The target was a SnoaL-like domain-containing protein from Actinomycetes: MTDDLHLRLQRLEDEREIARLIASYGPSVDSANADSAANLWTQDGTYDVEGWRMDSRDDVHAMVSSQSHRDLVATGCCHFLGPCVITVTGNTAVAMCESLVLLRRGDEYVVWRATANHFELDRLDAGWKIVARTSRLLNGNPEAHGLLRAGLAGERATL

The binder was a nanobody, which started from this sequence: QVQLQESGGGLVQAGGSLRLSCAASGSHVEDYLVDWDRQAPGKQRELVATIDIVDNTKYADSVKGRFTISRDNAKNTVYLQMNSLKPEDTAVYYCNARSSFAFPPGPRYWGQGTQVTVSS

Predicted starting complex, target first:
Amino acid sequence: MTDDLHLRLQRLEDEREIARLIASYGPSVDSANADSAANLWTQDGTYDVEGWRMDSRDDVHAMVSSQSHRDLVATGCCHFLGPCVITVTGNTAVAMCESLVLLRRGDEYVVWRATANHFELDRLDAGWKIVARTSRLLNGNPEAHGLLRAGLAGERATL
Amino acid sequence: QVQLQESGGGLVQAGGSLRLSCAASGSHVEDYLVDWDRQAPGKQRELVATIDIVDNTKYADSVKGRFTISRDNAKNTVYLQMNSLKPEDTAVYYCNARSSFAFPPGPRYWGQGTQVTVSS
Repeated sequence: MTDDLHLRLQRLEDEREIARLIASYGPSVDSANADSAANLWTQDGTYDVEGWRMDSRDDVHAMVSSQSHRDLVATGCCHFLGPCVITVTGNTAVAMCESLVLLRRGDEYVVWRATANHFELDRLDAGWKIVARTSRLLNGNPEAHGLLRAGLAGERATL
Repeated sequence: QVQLQESGGGLVQAGGSLRLSCAASGSHVEDYLVDWDRQAPGKQRELVATIDIVDNTKYADSVKGRFTISRDNAKNTVYLQMNSLKPEDTAVYYCNARSSFAFPPGPRYWGQGTQVTVSS
């Protein structure tokens, strides 16, 4: 009885912490806050964007710190991540969401990308962290559809 | 991987105009940073114009005010409008693209080039 309630509460807290973590990505990169963005990953965590892979927290930090990213922020962008589907299994989790990237182009905002996002996460002493994020454009690409299906099922990404 | 095909080159008199096209396939051009470069015989290849993913443009000093780079995402094509052409603009013009997704910066993908010849 007590163990069942403890496990149920932990699961709710885990889901809420993971949702907060993933929701923090857009604001972190849109404000050019490289420390905030990089800290969402484990030290050796990865981010695969269309087959181009950052292999560490430090790589994510460098990406957000780059002049090209700062120029994007200065012109105007919004990385909008939608609600996550989260599956927690012990000390690991899978999360999935769709996202949009809005860009300022002249006096307008345009939708530049629509993306499937798949996350593998670990609970560490410091809290939940991203171990692997995989992103694929929602442009009819079957790899993107595979990420969505894996996320709905709480399964690791296989591309 | 993106494949690029240039077109629109040819022979033109000094003071004339040409519009070069860089048609992309295999990927959406809106996801790429795109440059036009040129190379005259016996000279180093030089950057002519750039357009980034938010349509910021840059130009070489030698072409400012005469050339305009633009993008038409519906046609998956980048253009170089060349006005007030001079004999020194004679070169093979290449479009090339680098993925905006890659960090660190990935390889550039190059077209085969199109010849522009400006007669005096």

No laboratory measured anything here: the structures were computed, and each effect was called from how well a structure prediction model rated the interface. Residues are numbered sequentially along each chain, not by an antibody scheme.

The target site was largely greasy and aromatic, with charges around it. Trp52 and Trp112 were its broad aromatic surfaces; Val49, Met54, Ala62, Met63, Leu72, Leu103 and Leu137 added nonpolar area; Arg105, Arg113, Glu50 and Asp71 supplied charge. In the starting model, the binder's CDR3 covered most of this. Its Phe101 sat among Val49, Glu50, Trp52, Arg113 and Leu137, while its Phe103 met Ala62, Met63 and Ser66. CDR2 contributed Ile53 and Val54, and CDR1 a backbone hydrogen bond from Glu30 to Trp112.

## Design 1: S99A and S100T

These two CDR3 mutations were together predicted to weaken binding, so the start remained the baseline. In the baseline, the binder's Ser99 lay against the target's Trp52, and Ser100 touched Trp112 and hydrogen-bonded to Arg113. The mutant's pose was too uncertain to compare contacts. One possible reason is that Ala99 offered Trp52 less surface, but the pair cannot be separated.

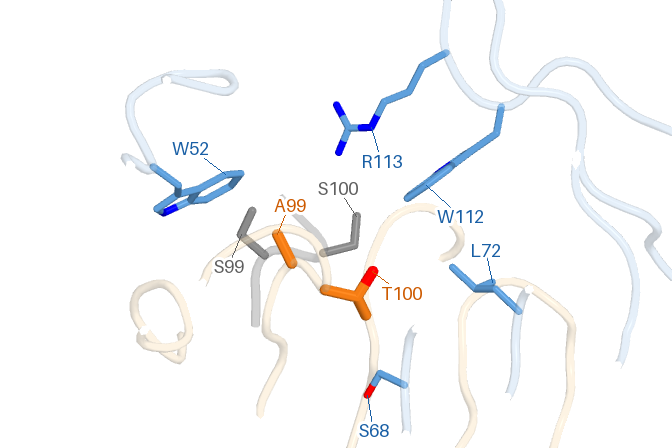
S99A and S100T near target residues Trp52, Trp112 and Arg113, with the old side chains in gray, the new ones in orange and the target's residues in blue. Throughout, dashed lines are the polar contacts of just the one model drawn; only those that persist from model to model count as bonds in the text.

## Design 2: D55E and F101W

Predicted affinity fell with this pair, one mutation in CDR2 and one in CDR3, and the baseline stood. Asp55 had made only slight contact with the target's Arg105, and Glu55 kept the same negative charge. Phe101 was the more deeply involved residue, touching five target residues. Trp is larger than Phe and may have fitted less easily among them, though the model gave no reliable pose to check.

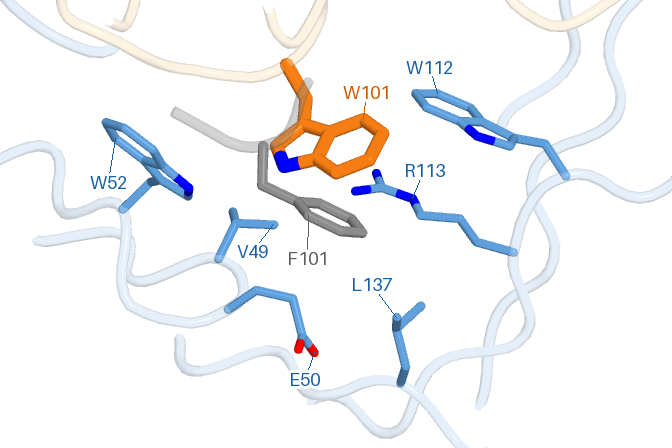
F101W near target residues Val49, Glu50, Trp52, Trp112, Arg113 and Leu137.

## Design 3: I53P and G106A

The combination was computed to be unfavorable and was not carried forward. In CDR2, Ile53 had rested on the target's Trp112 and hydrogen-bonded to Arg105 through its backbone. Proline has no backbone N–H and restricts the chain, which may have disturbed this stretch. Gly106, in CDR3, had only grazed Trp52. No trustworthy pose was available to show what either new residue did.

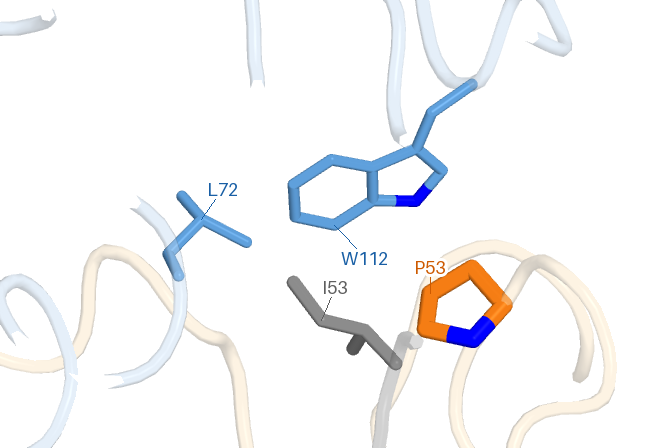
I53P near target residues Leu72 and Trp112.

## Design 4: I53V and S100A

This pair was predicted to be beneficial, and it became the new baseline. Val53 and Ala100 both stayed against the target's Trp112. Two hydrogen bonds were lost: the one from residue 53's backbone to Arg105 and the one from Ser100 to Arg113. The neighboring Val54 took up a backbone hydrogen bond to Arg105 and added contacts with Val110 and Trp112. Replacing a polar Ser with Ala may have suited the nonpolar face of Trp112, but the gain belongs to the pair.

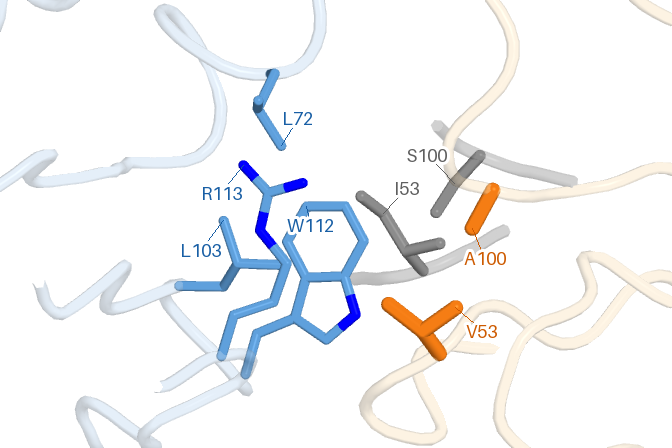
I53V and S100A near target residues Leu72, Leu103, Trp112 and Arg113.

## Design 5: S99T and F101Y

Together, these CDR3 mutations were predicted to be strongly deleterious, and the baseline was kept. Ser99 now hydrogen-bonded to the target's Trp52 as well as touching it, and Phe101 lay among Val49, Glu50, Trp112, Arg113 and Leu137. Tyr101 would have brought a polar hydroxyl into that largely nonpolar setting, a plausible cost. The mutant's own pose was unreliable, so its contacts could not be read.

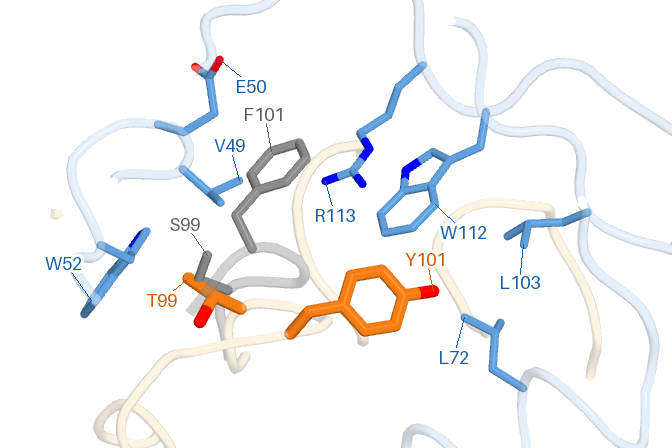
F101Y and S99T laid onto the earlier design's pose, near target residues Val49, Glu50, Trp52, Trp112 and Arg113.

## Design 6: S99Y and F101L

The model called this pair neutral, and the baseline did not change. Tyr99 still lay on the target's Trp52 but lost Ser99's hydrogen bond to it. Leu101 kept Val49, Trp112 and Arg113 while giving up Glu50 and Leu137, and Val54's backbone hydrogen bond to Arg105 also disappeared. A large aromatic ring beside Trp52 may have offset some of those losses.

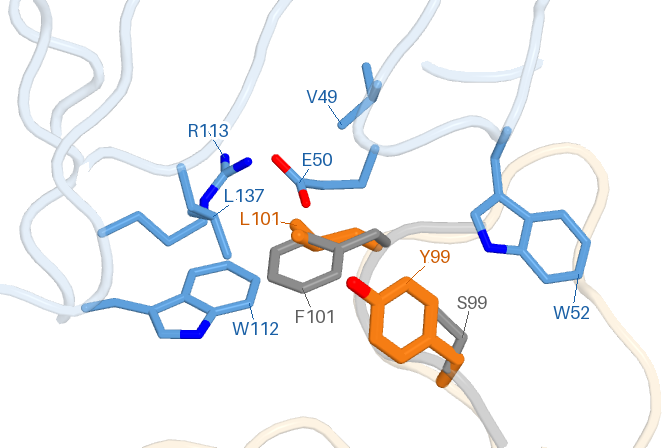
F101L and S99Y near target residues Val49, Glu50, Trp52, Trp112, Arg113 and Leu137.

## Design 7: F101L

Made alone, F101L was predicted to weaken binding, and the baseline held. Leu101 touched Val49, Glu50, Trp52, Trp112 and Arg113, gaining Trp52 but losing Leu137. The number of neighbors was therefore not the issue; the loss of Phe's flat aromatic ring may have been. Since the same mutation was neutral alongside S99Y, Tyr99 appeared to help in that context.

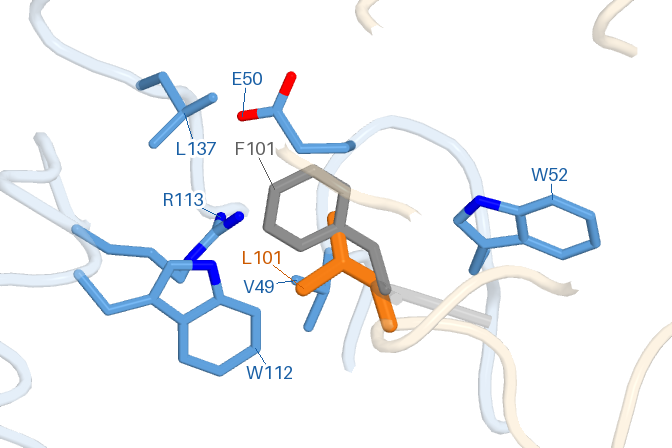
F101L near target residues Val49, Glu50, Trp52, Trp112, Arg113 and Leu137.

## Design 8: F101W and F103V

Altering both CDR3 phenylalanines was computed to be highly unfavorable, so neither change was kept. Phe103 had occupied a nonpolar patch made by the target's Met54, Ala62 and Met63. Val is much smaller than Phe and probably filled that patch less well, while Trp101 added bulk at the other position. The pose was not dependable, and the two effects could not be told apart.

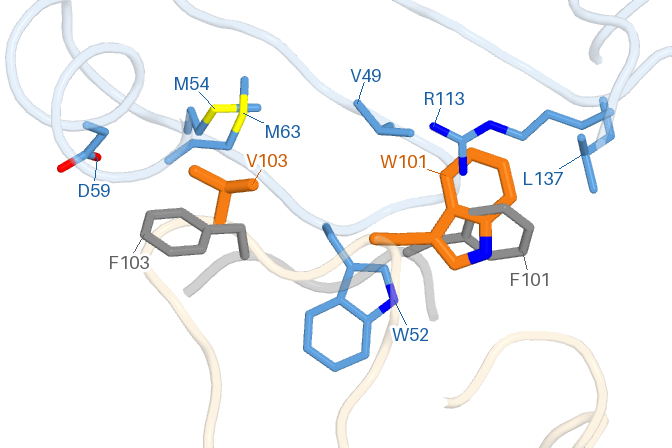
F101W and F103V near target residues Val49, Trp52, Met54, Met63, Arg113 and Leu137.

## Design 9: A102L and F103L

Predicted affinity dropped sharply with these adjacent CDR3 mutations, and the baseline stayed in place. Ala102 had fitted against the target's Trp52, where Leu brought extra bulk. Leu103 remained nonpolar but lacked the aromatic ring that had met Met54, Ala62 and Met63. Either change could have hurt, and the uncertain pose did not settle which.

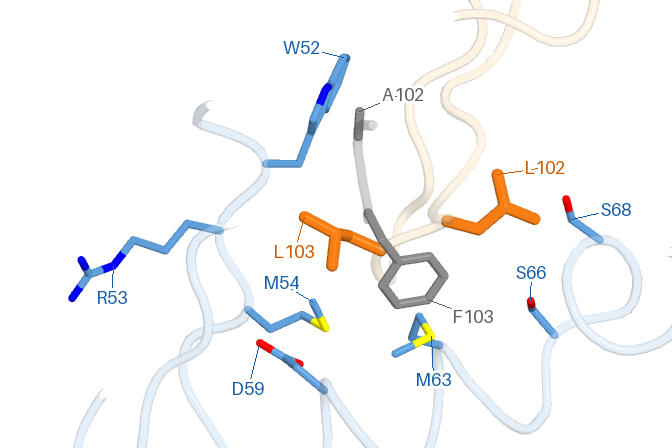
F103L and A102L near target residues Trp52, Met54, Asp59, Met63 and Ser66.

## Design 10: D31N and S99L

With one mutation in CDR1 and one in CDR3, this pair was predicted to be about neutral and was not adopted. Asp31 had scarcely reached the target's Leu137; Asn31 formed a hydrogen bond to Trp112. Leu99 kept contact with Trp52 but could not retain Ser99's side-chain hydrogen bond. In CDR2, the backbone hydrogen bond to Arg105 passed from Val54 to Val53. These gains and losses may have roughly balanced.

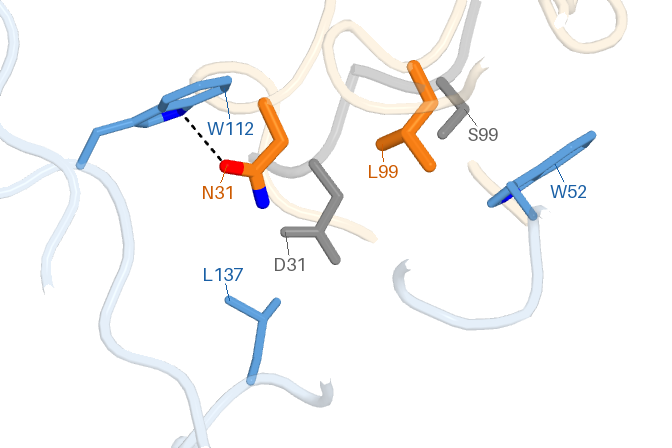
S99L and D31N near target residues Trp52, Trp112 and Leu137.

## Design 11: D31Y

This single CDR1 mutation was predicted to strengthen binding by a large margin, and it became the new baseline. Where Asp31 had made little contact, Tyr31 lay against the target's Trp112 and Leu137. Exchanging a charged side chain for a large aromatic one probably suited these two residues. Glu30 also regained its backbone hydrogen bond to Trp112, and Val53 now touched Leu103 and hydrogen-bonded to Arg105 through its backbone.

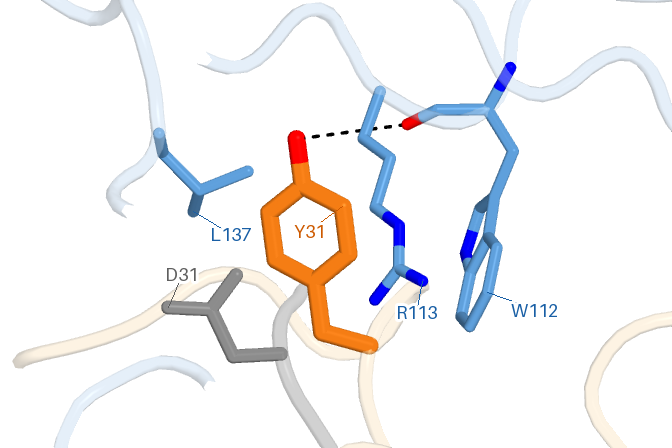
D31Y near target residues Trp112, Arg113 and Leu137.

## Design 12: D55T and G106D

The pair was predicted to be deleterious, and the Tyr31 baseline was retained. Thr55 still made only marginal contact with the target's Arg105. Asp106 gained a good deal: it touched Ser66 and Gln67 and hydrogen-bonded to the backbone of Gln67 and Ser68. Yet the whole pose shifted, and Tyr31 lost Trp112, as did Glu30's backbone. The new polar contacts may not have repaid those losses.

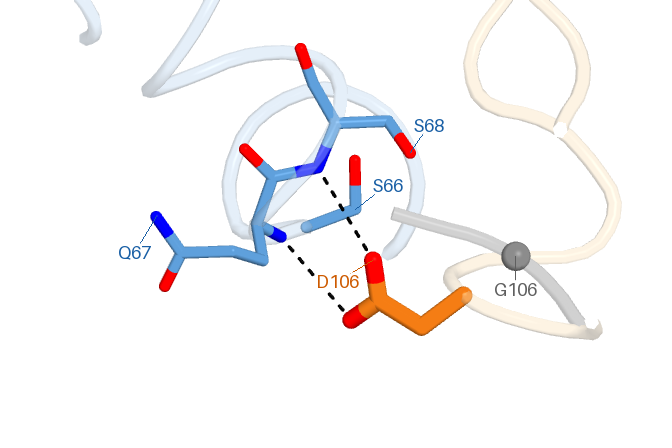
G106D near target residues Ser66, Gln67 and Ser68, with the old binder laid onto the new pose.

## Design 13: N56Y and F103L

A large fall in predicted affinity followed this pair, leaving the baseline as it was. In CDR2, Asn56 had hydrogen-bonded to the target's Thr75; Tyr56 lay on Arg105 instead. Leu103 kept Ala62 and Met63 but exchanged Met54 for Asp59, a charged and less suitable neighbor for a greasy side chain. Phe101 also lost Leu137. The mutations were not separated, so their shares of the loss are unknown.

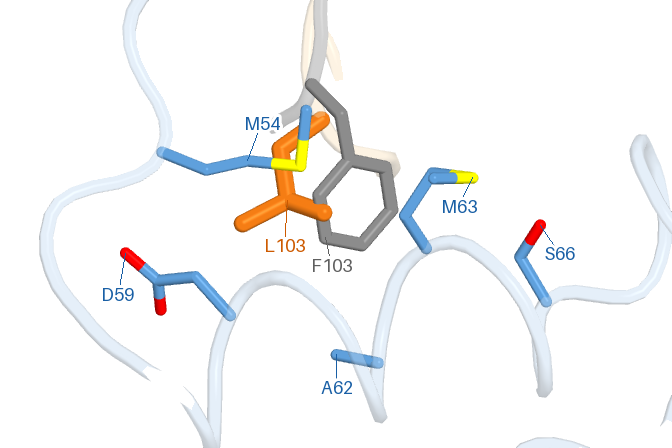
F103L near target residues Met54, Asp59, Ala62, Met63 and Ser66.

## Design 14: Y31I

On its own, Y31I was computed to be very unfavorable, and Tyr31 stayed in the baseline. Ile31 kept the target's Leu137 but touched Trp52 rather than Trp112. The pose moved, and the backbone hydrogen bonds from Glu30 to Trp112 and from Val53 to Arg105 were lost. Ile is nonpolar like much of the site, so the missing aromatic ring was the likelier problem.

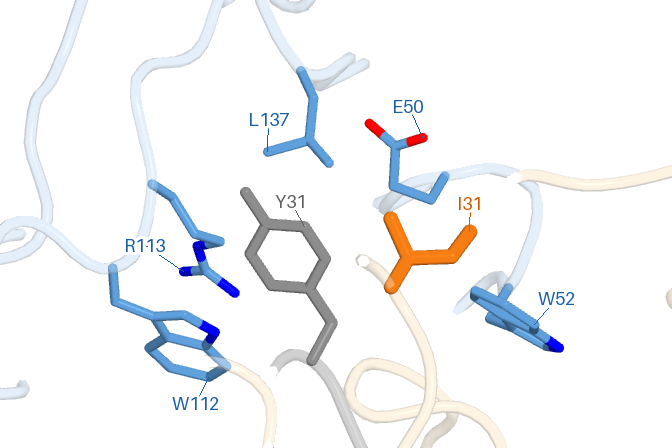
Y31I near target residues Glu50, Trp52, Trp112, Arg113 and Leu137.

## Design 15: F101W

Tested alone, F101W was predicted to weaken binding, so Phe101 remained. Trp101 touched the same five target residues as Phe101: Val49, Glu50, Trp112, Arg113 and Leu137. The visible difference was next door, where Ser99 lost its contact with Trp52. Trp's greater size may have pushed the loop slightly out of place, though the contacts alone do not prove it.

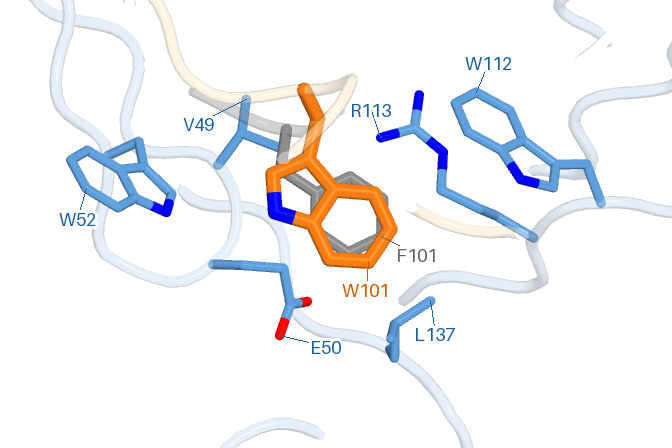
F101W near target residues Val49, Glu50, Trp52, Trp112, Arg113 and Leu137.

## Design 16: Y31D and F101W

Restoring Asp31 while adding Trp101 was predicted to be severely deleterious, and the baseline was unchanged. Asp31 replaced an aromatic side chain that had lain on the target's Trp112 and Leu137 with a small charged one, a poor match for such neighbors. F101W had already been unfavorable alone. No reliable pose emerged from which to compare contacts.

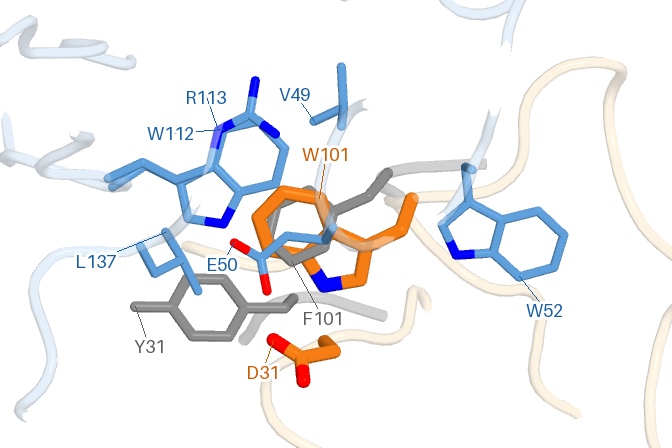
F101W and Y31D near target residues Val49, Glu50, Trp52, Trp112, Arg113 and Leu137.

## Design 17: V53Y and G106S

This pair brought a steep loss of predicted affinity and went no further. Val53 had touched the target's Leu103 and Trp112 and hydrogen-bonded to Arg105 through its backbone; Tyr53 kept only Trp112. Ser106 made no lasting contact with the target. Tyr's bulk may have been too much for this position, although G106S was never tested separately.

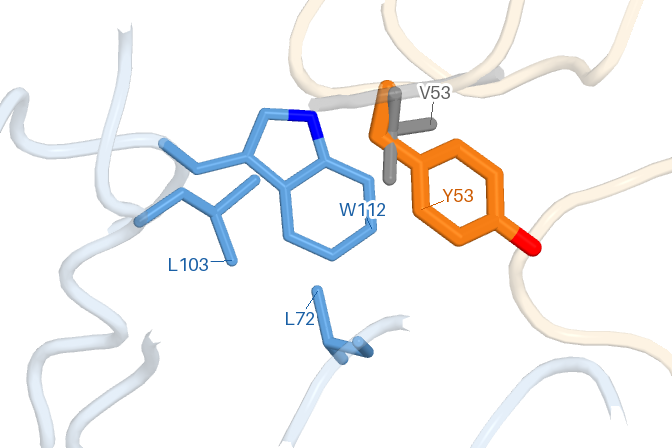
V53Y near target residues Leu72, Leu103 and Trp112.

## Design 18: V54A and S99I

This CDR2 and CDR3 pair was predicted to be beneficial and became the baseline. Ala54 kept the target's Leu103 but gave up Thr75. Ile99 stayed on Trp52, offering more nonpolar surface than Ser. Nearby, Val53 gained Leu72, and Lys58 formed a salt bridge with Asp71, although Asp52 now lay close to that same negative charge. The gain cannot be assigned to either mutation alone.

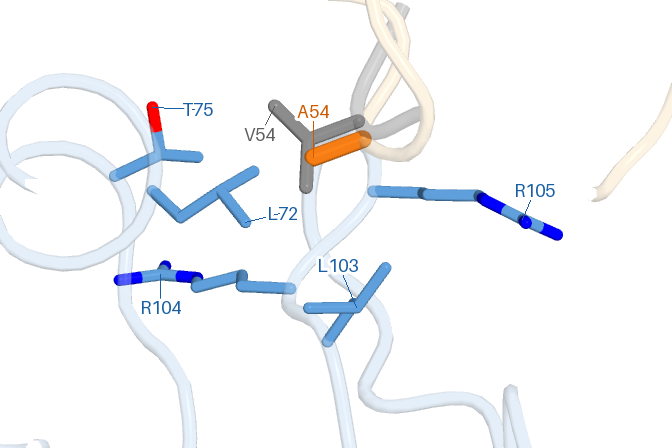
V54A near target residues Leu72, Thr75, Leu103, Arg104 and Arg105.

## The final design

The last baseline was the best overall, with predicted affinity far above the start's. It carried D31Y, I53V, V54A, S99I and S100A: QVQLQESGGGLVQAGGSLRLSCAASGSHVEYYLVDWDRQAPGKQRELVATIDVADNTKYADSVKGRFTISRDNAKNTVYLQMNSLKPEDTAVYYCNARIAFAFPPGPRYWGQGTQVTVSS

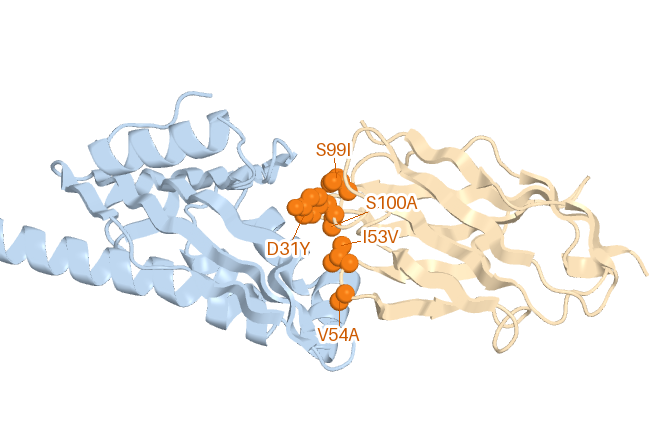
The whole final complex, with the target in pale blue, the binder in pale orange and the side chains that differ from the start as orange spheres.

## What this target wants from a binder

The predictions favor an aromatic side chain at position 31, against the target's Trp112 and Leu137. This was the clearest lesson: Tyr was far better than Asp, and Ile far worse than Tyr, each in a single-mutation comparison. Position 101 favors Phe, since Leu and Trp were each unfavorable alone. Phe also looks best at 103, beside Met54, Ala62 and Met63, but its replacements were only tried in pairs.

Around Trp112 and Leu103, the predictions favor small, nonpolar side chains: Val53, Ala54 and Ala100. Pro53 and Tyr53 appeared in unfavorable pairs. Against Trp52, Ile99 belonged to a beneficial pair, and Tyr99 seemed to soften the cost of Leu101; Ala99 and Thr99 appeared only in losing pairs. Ala102 and Gly106 are best left alone, as every pair that changed them lost predicted affinity, though neither was isolated.

The main things to avoid are a charge at 31, swaps of the central phenylalanines, and new polar contacts bought at the price of a shifted pose.